# Side-chain replacements in an antibody Fv against CutA

The target is bacterial divalent-cation tolerance protein CutA: MKQCLLFLSCKNTEEADKISYELLGEKIIVCAKKIPINSSYLWKNKIKSSQEILLIMDSIEENFEKIDIVVKKLHSYKTYNLVMTKVDKINNKALKWLQKNMLHPNITV

The starting Fv, numbered sequentially along its heavy (H:) and light (L:) chains, is: VH: QVQLVQSGAEVKKPGASVKVSCKAFGYTFTKYEIHWVRQAPGQGLEWVGWIDPKYAFARYAQKFQGRVTMTRDTSISTAYMELSRLRSDDTAVYYCARLLQRGDELEDSWGQGTMVTVSS VL: DIQMTQSPSSVSASVGDRVTIACQASQYIDHRLNWYQQRPGKAPQLLIYKSSNLLSGVPSRFSGSGSGTDFTLTINSLQPEDFATYYCQQDNGLRYTFGGGTKLEIK

Folding the sequences together gives this model.
Amino acid sequence: MKQCLLFLSCKNTEEADKISYELLGEKIIVCAKKIPINSSYLWKNKIKSSQEILLIMDSIEENFEKIDIVVKKLHSYKTYNLVMTKVDKINNKALKWLQKNMLHPNITV
Amino acid sequence: QVQLVQSGAEVKKPGASVKVSCKAFGYTFTKYEIHWVRQAPGQGLEWVGWIDPKYAFARYAQKFQGRVTMTRDTSISTAYMELSRLRSDDTAVYYCARLLQRGDELEDSWGQGTMVTVSS
Amino acid sequence: DIQMTQSPSSVSASVGDRVTIACQASQYIDHRLNWYQQRPGKAPQLLIYKSSNLLSGVPSRFSGSGSGTDFTLTINSLQPEDFATYYCQQDNGLRYTFGGGTKLEIK
Repeated sequence: MKQCLLFLSCKNTEEADKISYELLGEKIIVCAKKIPINSSYLWKNKIKSSQEILLIMDSIEENFEKIDIVVKKLHSYKTYNLVMTKVDKINNKALKWLQKNMLHPNITV
Repeated sequence: QVQLVQSGAEVKKPGASVKVSCKAFGYTFTKYEIHWVRQAPGQGLEWVGWIDPKYAFARYAQKFQGRVTMTRDTSISTAYMELSRLRSDDTAVYYCARLLQRGDELEDSWGQGTMVTVSS
Repeated sequence: DIQMTQSPSSVSASVGDRVTIACQASQYIDHRLNWYQQRPGKAPQLLIYKSSNLLSGVPSRFSGSGSGTDFTLTINSLQPEDFATYYCQQDNGLRYTFGGGTKLEIK
């Protein structure tokens, strides 16, 4: 079980709640933090800006593909950016909590 | 072009299980979900669940949770639905279908249906 | 699971009539509502996706509208081939639901 963080930009709070609540309900993430952000990005050779919600989610690396399947069904963007990063260290109590609340892929599918 | 071909009709007793197959032709099997939808005689459509063939990730309607299992064999482009602890009200035609997916505005494709009859 | 309530359960109409079929979701589903047609003895077939978008090849006499929880399918100037059963279906999330269906019969 390899702990990771996942990052996903959402259009607004309603979308962020919808996506995070589905992932939590399926127990393929254990936590989602929602942060208002201002984004700047390239679109049709121009710089565009928008207000979005950034989801920061706690999970395991083995759940990336399952999370991506769920996000694809729920996200309003045709092209969204789901990013995973590895976690080198986490305190023991947080690790125990993650393991207790996570659906383990090697035991269940 | 796109074709889903299902296994033949089944007659079962209450308490048994049934496994229906759905072989896909004319597209990349692992790229699209397979949905299962049933229709009891004279009744409406009832969604049973779907499977992502690439990762074998599946979700089921709450009514079938614990009784249905969806699987696939990618080497023969075939999806399966197994329904256990059969009851008389499971008598229905069972369809597999490639339904519309987000980001892919393709036509739906349906199998011919498999009649499953549950009787004592 | 999101419940889809369809009304009426059946309707009798004549060629040339206008028919409106309603579908109500038990919770907010934005525009994630599809309409299917099923002719007797046939598998269902998609007509409309995302509430109002006609699939390529569907006649323009079909139209869909609505968002949130309340949706309608309208058929203008009914043709003989339109007598079938119509289903709404939500795809908002991981689990889909069909409405109970509306059987459209010739008067």

Every structure and binding effect here is a computer prediction, not a measurement.

## 1. H:D52E, H:Y55F and L:R32Q

H:D52 rests against I69 (residues without a prefix are the target's), and H:Y55 against E65 and I69. L:R32 lies against L74 and hydrogen-bonds to the K73 and L74 backbone, close to the like-charged K18.

In the prediction, this mutant looks like a worse binder than the starting design, which remains the incumbent, or best design so far. No reliable pose emerges, so the loss cannot be traced to any one replacement.

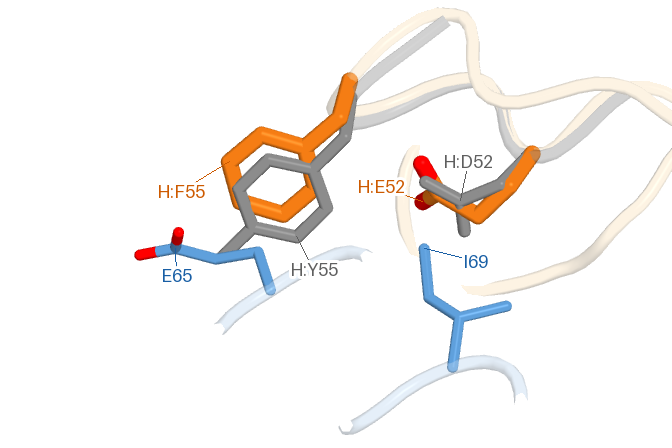
H:Y55F and H:D52E are laid onto the earlier pose near E65 and I69, with old side chains gray, new ones orange and target residues blue. The close-ups each come from a single predicted structure, whose polar contacts are dashed; some don't hold up in repeat predictions, and the text doesn't count them.

## 2. H:Y55S

This replacement removes the ring that covers E65 and I69. Predicted binding after H:Y55S is on par with that of the incumbent, which stays.

Serine only grazes E65, K66 and I69, but H:K54 now meets E65 and H:F57 reaches E26. The ring seems dispensable, perhaps because its neighbors compensate.

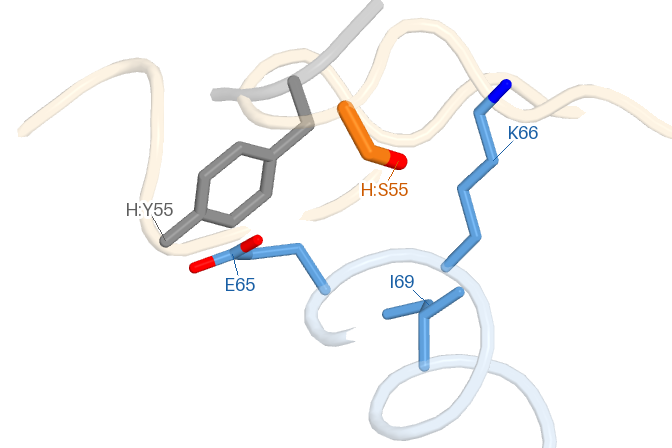
H:Y55S is shown with target residues E65, K66 and I69.

## 3. H:F57W and L:L94I

H:F57, in CDR-H2, lies across K66, I69 and V70, while L:L94, in CDR-L3, touches E26 and V70. Against the incumbent, this mutant wins on predicted affinity, and both replacements are carried forward.

Tryptophan keeps the same partners, and isoleucine adds E22 and K73, although H:Y55 leaves I69 and L:Y96 loses its hydrogen bond to K73. A broader ring and a beta-branched side chain may fit this helical surface more closely, but their contributions cannot be separated.

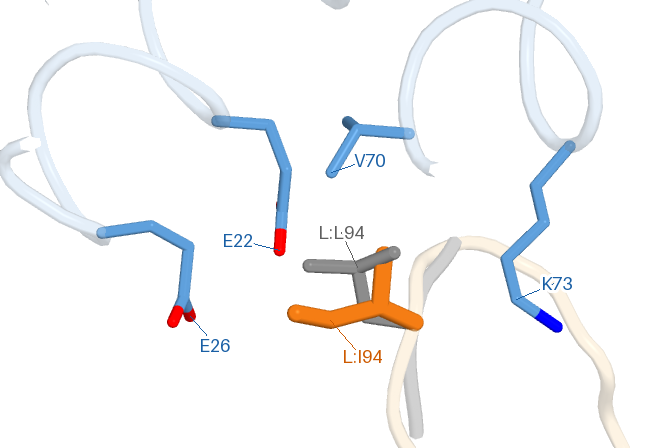
L:L94I is shown with target residues E22, E26, V70 and K73.

## 4. H:W57F and H:Q101E

H:W57 covers K66, I69 and V70, whereas H:Q101, in CDR-H3, has no lasting partner on the target. The pair leaves the Fv's modelled hold looser than the incumbent's.

Phenylalanine touches the same residues and glutamate finds no partner, while L:N92 and L:R32 lose hydrogen bonds to K18 and the K73 backbone, respectively. The smaller ring may bury less surface, though the added charge could also be responsible.

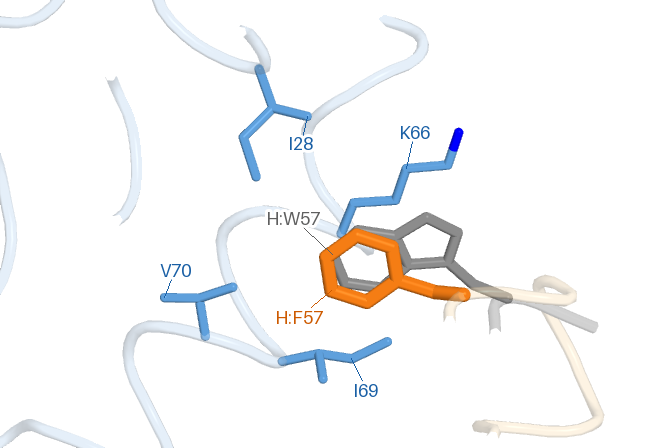
H:W57F is shown with target residues I28, K66, I69 and V70.

## 5. L:N92D and L:I94L

L:N92 hydrogen-bonds to K18, and L:I94 nestles among E22, E26, V70 and K73. As modelled, this mutant looks like a worse binder than the incumbent.

Aspartate forms a salt bridge with K18 and leucine keeps isoleucine's partners, so these contacts do not explain the loss. An exposed salt bridge often barely repays the cost of stripping water from its charges, and leucine's shape may fit less well.

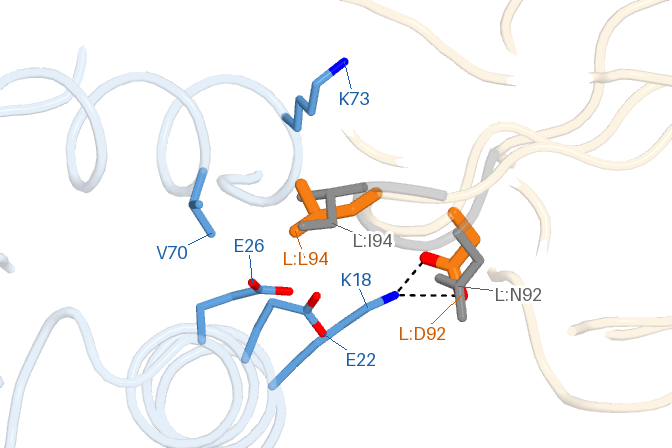
L:I94L and L:N92D appear with target residues K18, E22, E26, V70 and K73.

## 6. H:W50N

H:W50, in CDR-H2, presses against I69 and K73. Computed binding after H:W50N is far worse than that of the incumbent.

The mutant has no dependable pose. This lone replacement points to the tryptophan as an anchor: a small polar amide probably cannot cover I69 and the hydrocarbon stem of K73 as an indole ring does.

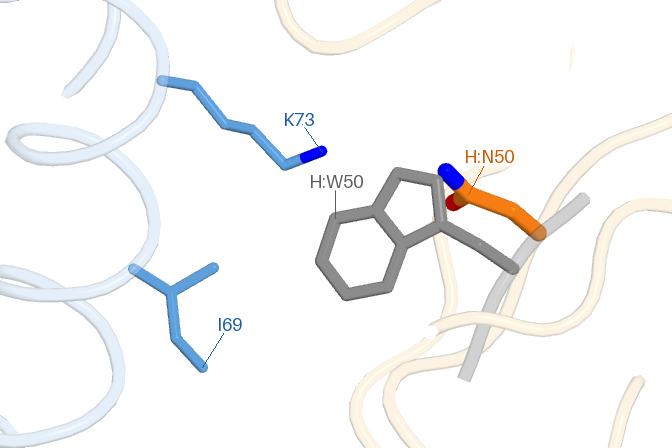
H:W50N is shown with target residues I69 and K73.

## 7. L:Y96W

L:Y96, in CDR-L3, only brushes K73. Against the incumbent, the L:Y96W mutant loses heavily on predicted affinity.

No trustworthy pose is available to show why. Tryptophan may be too bulky for a site near where the heavy and light chains meet; light contact with the target need not mean spare room.

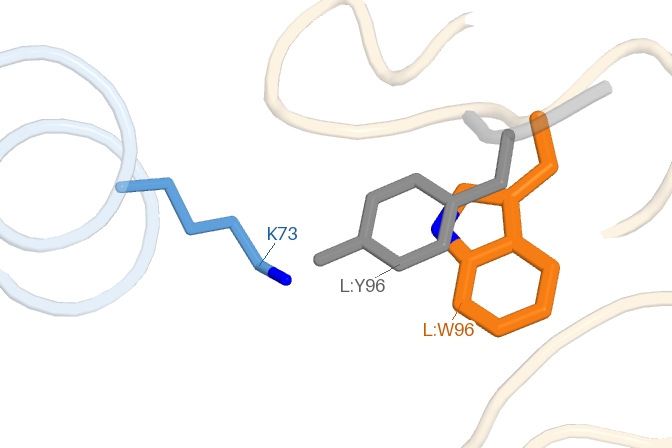
L:Y96W is shown with target residue K73.

## 8. H:R102I and L:R95N

H:R102, in CDR-H3, lies along K73 and S76 and hydrogen-bonds to the H75 and S76 backbone. L:R95 forms a salt bridge with E26. These replacements leave the predicted hold far looser than the incumbent's.

The Fv cannot be placed with confidence. Isoleucine's side chain cannot donate hydrogen bonds and asparagine has no charge to offer E26, so either loss could matter.

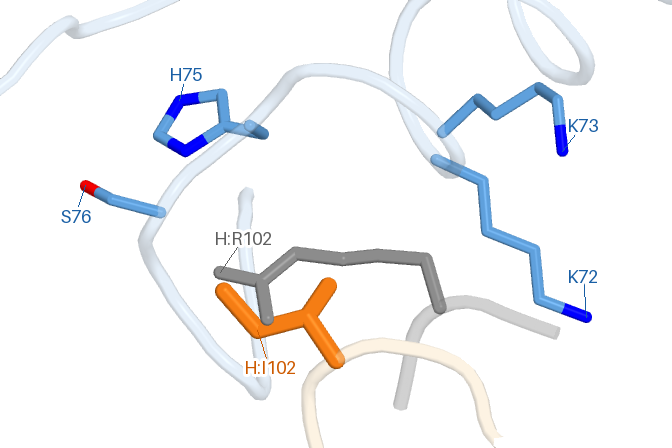
H:R102I is shown with target residues K72, K73, H75 and S76.

## 9. H:Y55W, H:R102S and L:Y96F

H:Y55 touches E65, H:R102 engages K73, H75 and S76, and L:Y96 skims K73. The mutant looks, by computation, like a worse binder than the incumbent.

The pose shifts, and H:Q101 gains a hydrogen bond to K73. Tryptophan still meets E65, but neither serine nor phenylalanine keeps a stable contact. Losing the arginine's backbone bonds is one plausible cause among several.

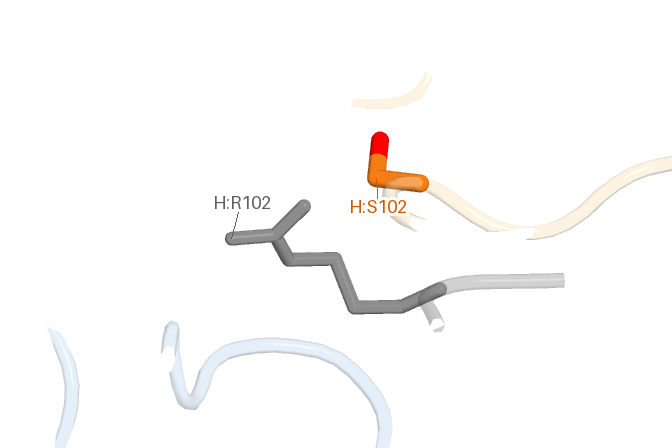
H:R102S is shown with the old binder laid onto the new pose and no target residue near enough to draw.

## 10. H:G103H

H:G103, in CDR-H3, has no side chain and scarcely reaches K78. Predicted binding after H:G103H is better than that of the incumbent, so this mutant takes its place.

Histidine settles against S76, Y77 and K78 and hydrogen-bonds to the H75 and Y77 backbone. The gain belongs to this replacement alone, probably because a polar ring can both fill space beside the target loop and pair with its exposed backbone.

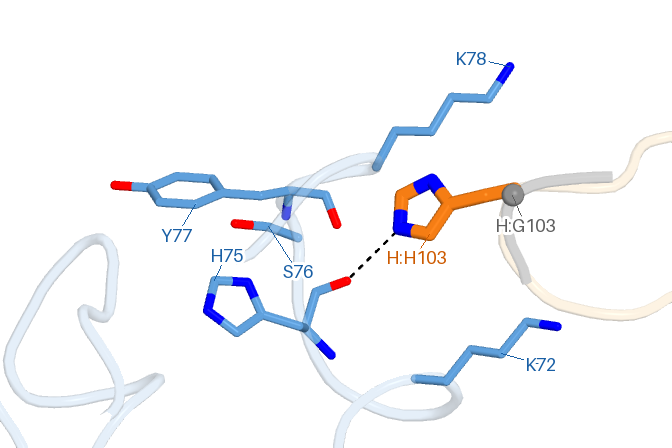
H:G103H is shown with target residues K72, H75, S76, Y77 and K78.

## 11. H:R102T and L:R95H

H:R102 now lies against K73, L74 and H75, bonding to the H75 backbone, and L:R95 pairs with E26. Against the incumbent, this mutant loses on computed affinity.

Threonine hydrogen-bonds to the K73 backbone, but histidine makes no persistent contact. The missing E26 salt bridge is a likely cause, although the shorter side chain at H:102 may contribute.

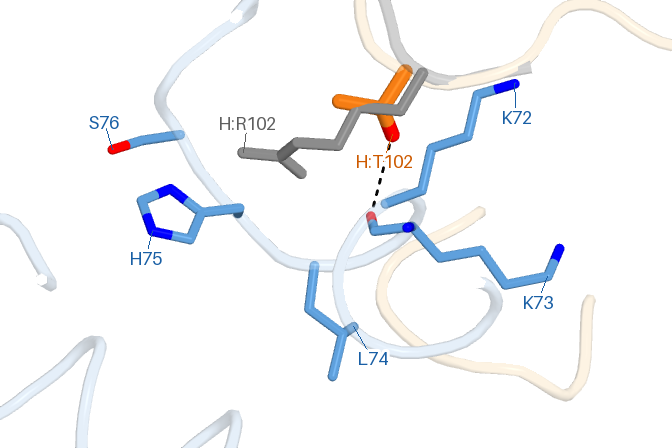
H:R102T is shown with target residues K72 through S76.

## 12. H:Y55R and H:R59K

In CDR-H2, H:Y55 leans on E65 and H:R59 forms a salt bridge with E26. The replacements leave the expected hold much looser than the incumbent's.

Arginine adds a salt bridge to E65 and lysine retains the one to E26, yet L:I94 loses touch with E26 and V70. The new charge pairs may demand a geometry that disturbs packing elsewhere.

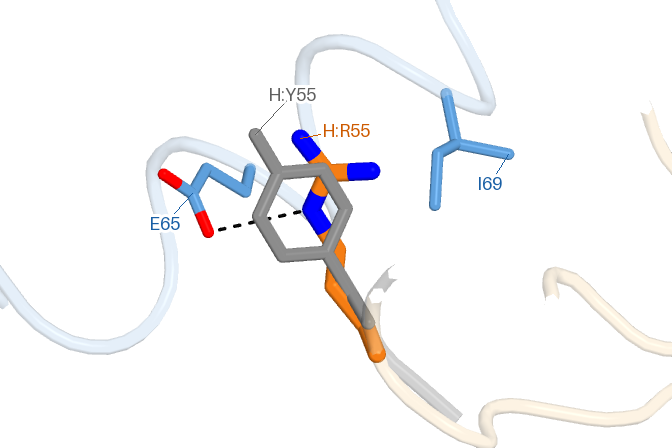
H:Y55R is shown with target residues E65 and I69.

## 13. H:D52E, H:W57F and L:R95P

H:D52 touches I69, H:W57 spans K66, I69 and V70, and L:R95 pairs with E26. This mutant is predicted to be a far worse binder than the incumbent.

No convincing pose results. Proline removes a charge and may distort CDR-L3, but the other replacements have each appeared in a losing mutant too, so the blame cannot be assigned.

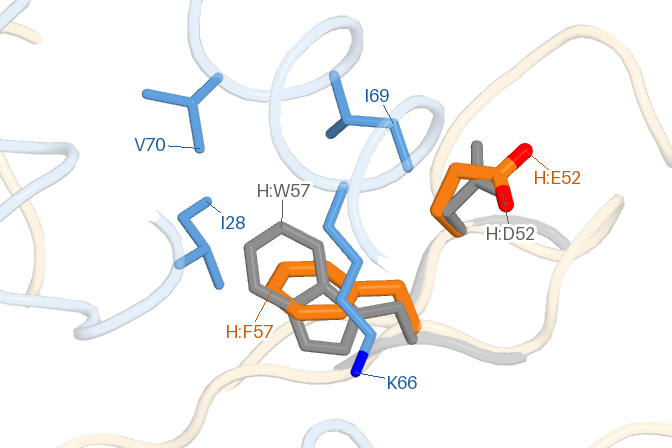
H:W57F and H:D52E are laid onto the earlier pose beside target residues I28, K66, I69 and V70.

## 14. L:H31N

L:H31, in CDR-L1, makes no sustained contact with the target. Modelled binding after L:H31N is on par with that of the incumbent, and the replacement is not kept.

Asparagine finds no partner either, suggesting that this position lies outside the working interface.

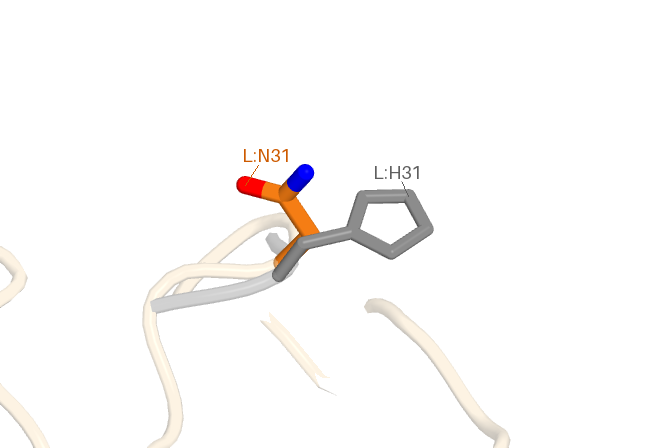
L:H31N is shown with no target residue close enough to draw.

## 15. H:D52N, H:Y55T and L:G93T

H:D52 sits against I69 and H:Y55 against E65, while L:G93 just grazes L74. Against the incumbent, this mutant wins on predicted affinity, and all three replacements are carried forward.

H:N52 and H:T55 both contact I69, L:T93 brushes E22 and L74, and L:Y28 now reaches E14. Neutral, compact side chains may suit the hydrophobic I69, especially with acidic E65 nearby, but no replacement can be credited individually.

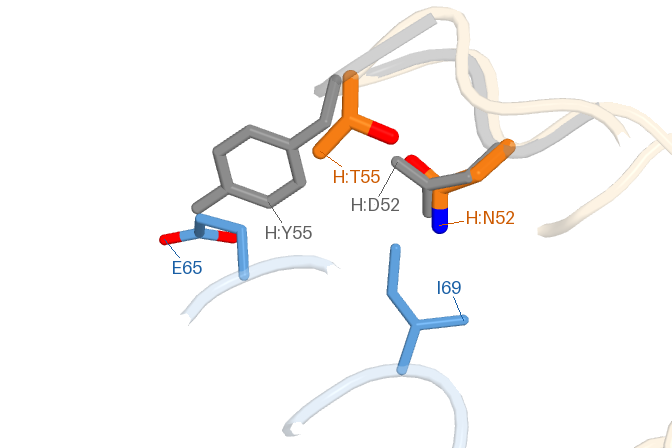
H:Y55T and H:D52N appear with target residues E65 and I69.

## 16. H:N52T, H:R102E and L:Y28S

H:N52 touches I69, and L:Y28 touches E14. H:R102 now rests on K72 while bonding to the H75 backbone. The replacements leave the computed hold about as it was, so the incumbent stays.

Threonine keeps I69, serine loses E14, and glutamate only skims K72, K73 and H75. New hydrogen bonds from H:H103 to the Y77 backbone and from L:Y96 to K73 may compensate. Arginine at H:102 therefore seems dispensable here, a reason for caution in blaming earlier losses on its removal.

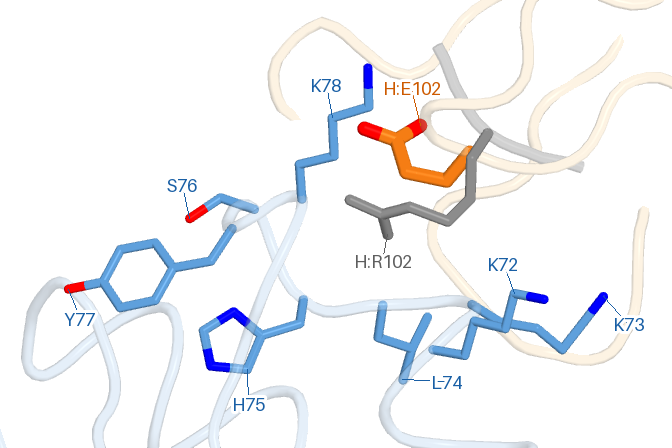
H:R102E is shown with target residues K72 through K78.

## 17. H:W57L and L:I94L

H:W57 covers K66, I69 and V70, and L:I94 contacts E22, E26, V70, K73 and L74. In the prediction, this mutant looks like a far worse binder than the incumbent.

H:L57 misses V70 and L:L94 misses E26. L:R95 also loses its salt bridge to E26, though H:K54 and H:R59 gain bridges to E65 and E22, respectively. As in mutant 12, new charge pairs apparently fail to make up for lost packing.

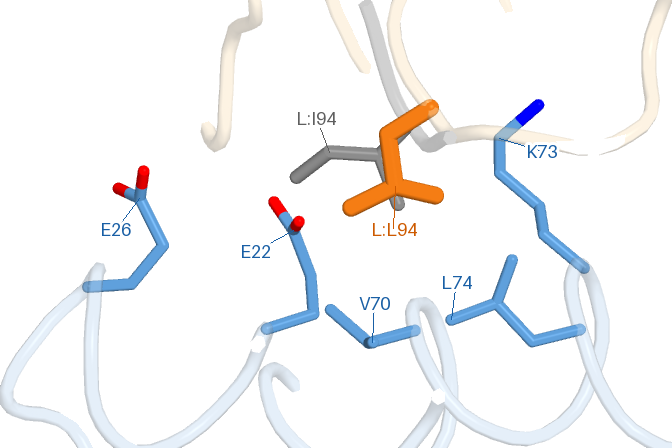
L:I94L is shown with target residues E22, E26, V70, K73 and L74.

## 18. L:T93D

L:T93 makes only glancing contact with E22 and L74. Predicted binding after L:T93D is worse than that of the incumbent.

Aspartate puts a negative charge beside E22, while L:Y28 leaves E14 and L:R32 loses its bond to the K73 backbone. Repulsion probably nudges the light chain out of position.

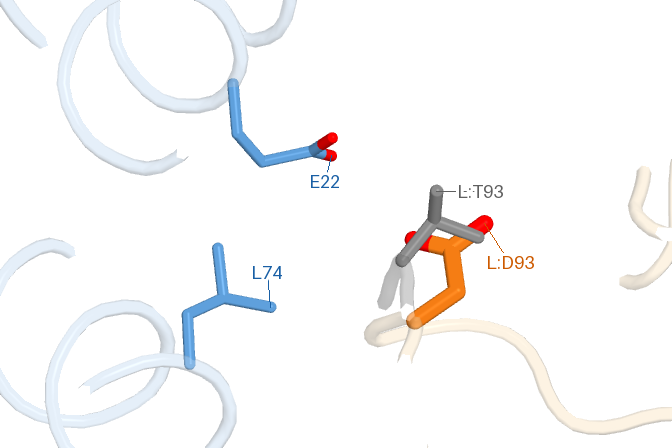
L:T93D is shown with target residues E22 and L74.

## The resulting design

The best design overall is mutant 15, which carries H:D52N, H:Y55T, H:F57W, H:G103H, L:G93T and L:L94I. It is predicted to bind far better than the starting Fv, with moderate confidence in the modelled interface.

Its sequence is: VH: QVQLVQSGAEVKKPGASVKVSCKAFGYTFTKYEIHWVRQAPGQGLEWVGWINPKTAWARYAQKFQGRVTMTRDTSISTAYMELSRLRSDDTAVYYCARLLQRHDELEDSWGQGTMVTVSS VL: DIQMTQSPSSVSASVGDRVTIACQASQYIDHRLNWYQQRPGKAPQLLIYKSSNLLSGVPSRFSGSGSGTDFTLTINSLQPEDFATYYCQQDNTIRYTFGGGTKLEIK

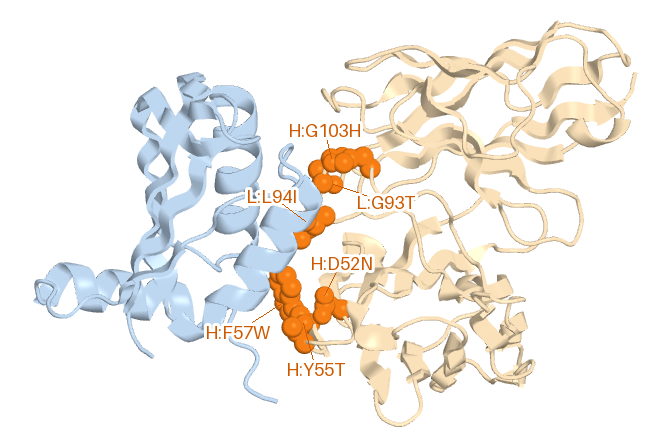
The final complex shows the target in pale blue and the binder in pale orange, with side chains that differ from the start as orange spheres.

## What this target wants from a binder

The predictions favor close hydrophobic packing on the helical patch around I69, V70 and K73, with tryptophans at H:50 and H:57 and isoleucine at L:94. Of these, only H:50 is tested alone. Complementary charges surround that patch: H:E33, never varied, pairs with K73, and arginines at H:59 and L:95 pair with E26.

At the edges, the predictions favor compact, neutral polar residues at H:52, H:55 and L:93, and retain asparagine at L:92 facing K18. They also favor histidine over glycine at H:103, beside the H75 to K78 loop, although its contacts vary between models and are not steady in the final one. L:31 tolerates asparagine, and the evidence for arginine at H:102 is mixed.

The predictions argue against shrinking either tryptophan, enlarging L:Y96 to tryptophan, or placing an acid at L:93 beside E22. Every mutant that gives up L:R95 or returns L:I94 to leucine also fares worse, though always alongside other replacements. Extra salt bridges appear to be a poor trade for packing around V70.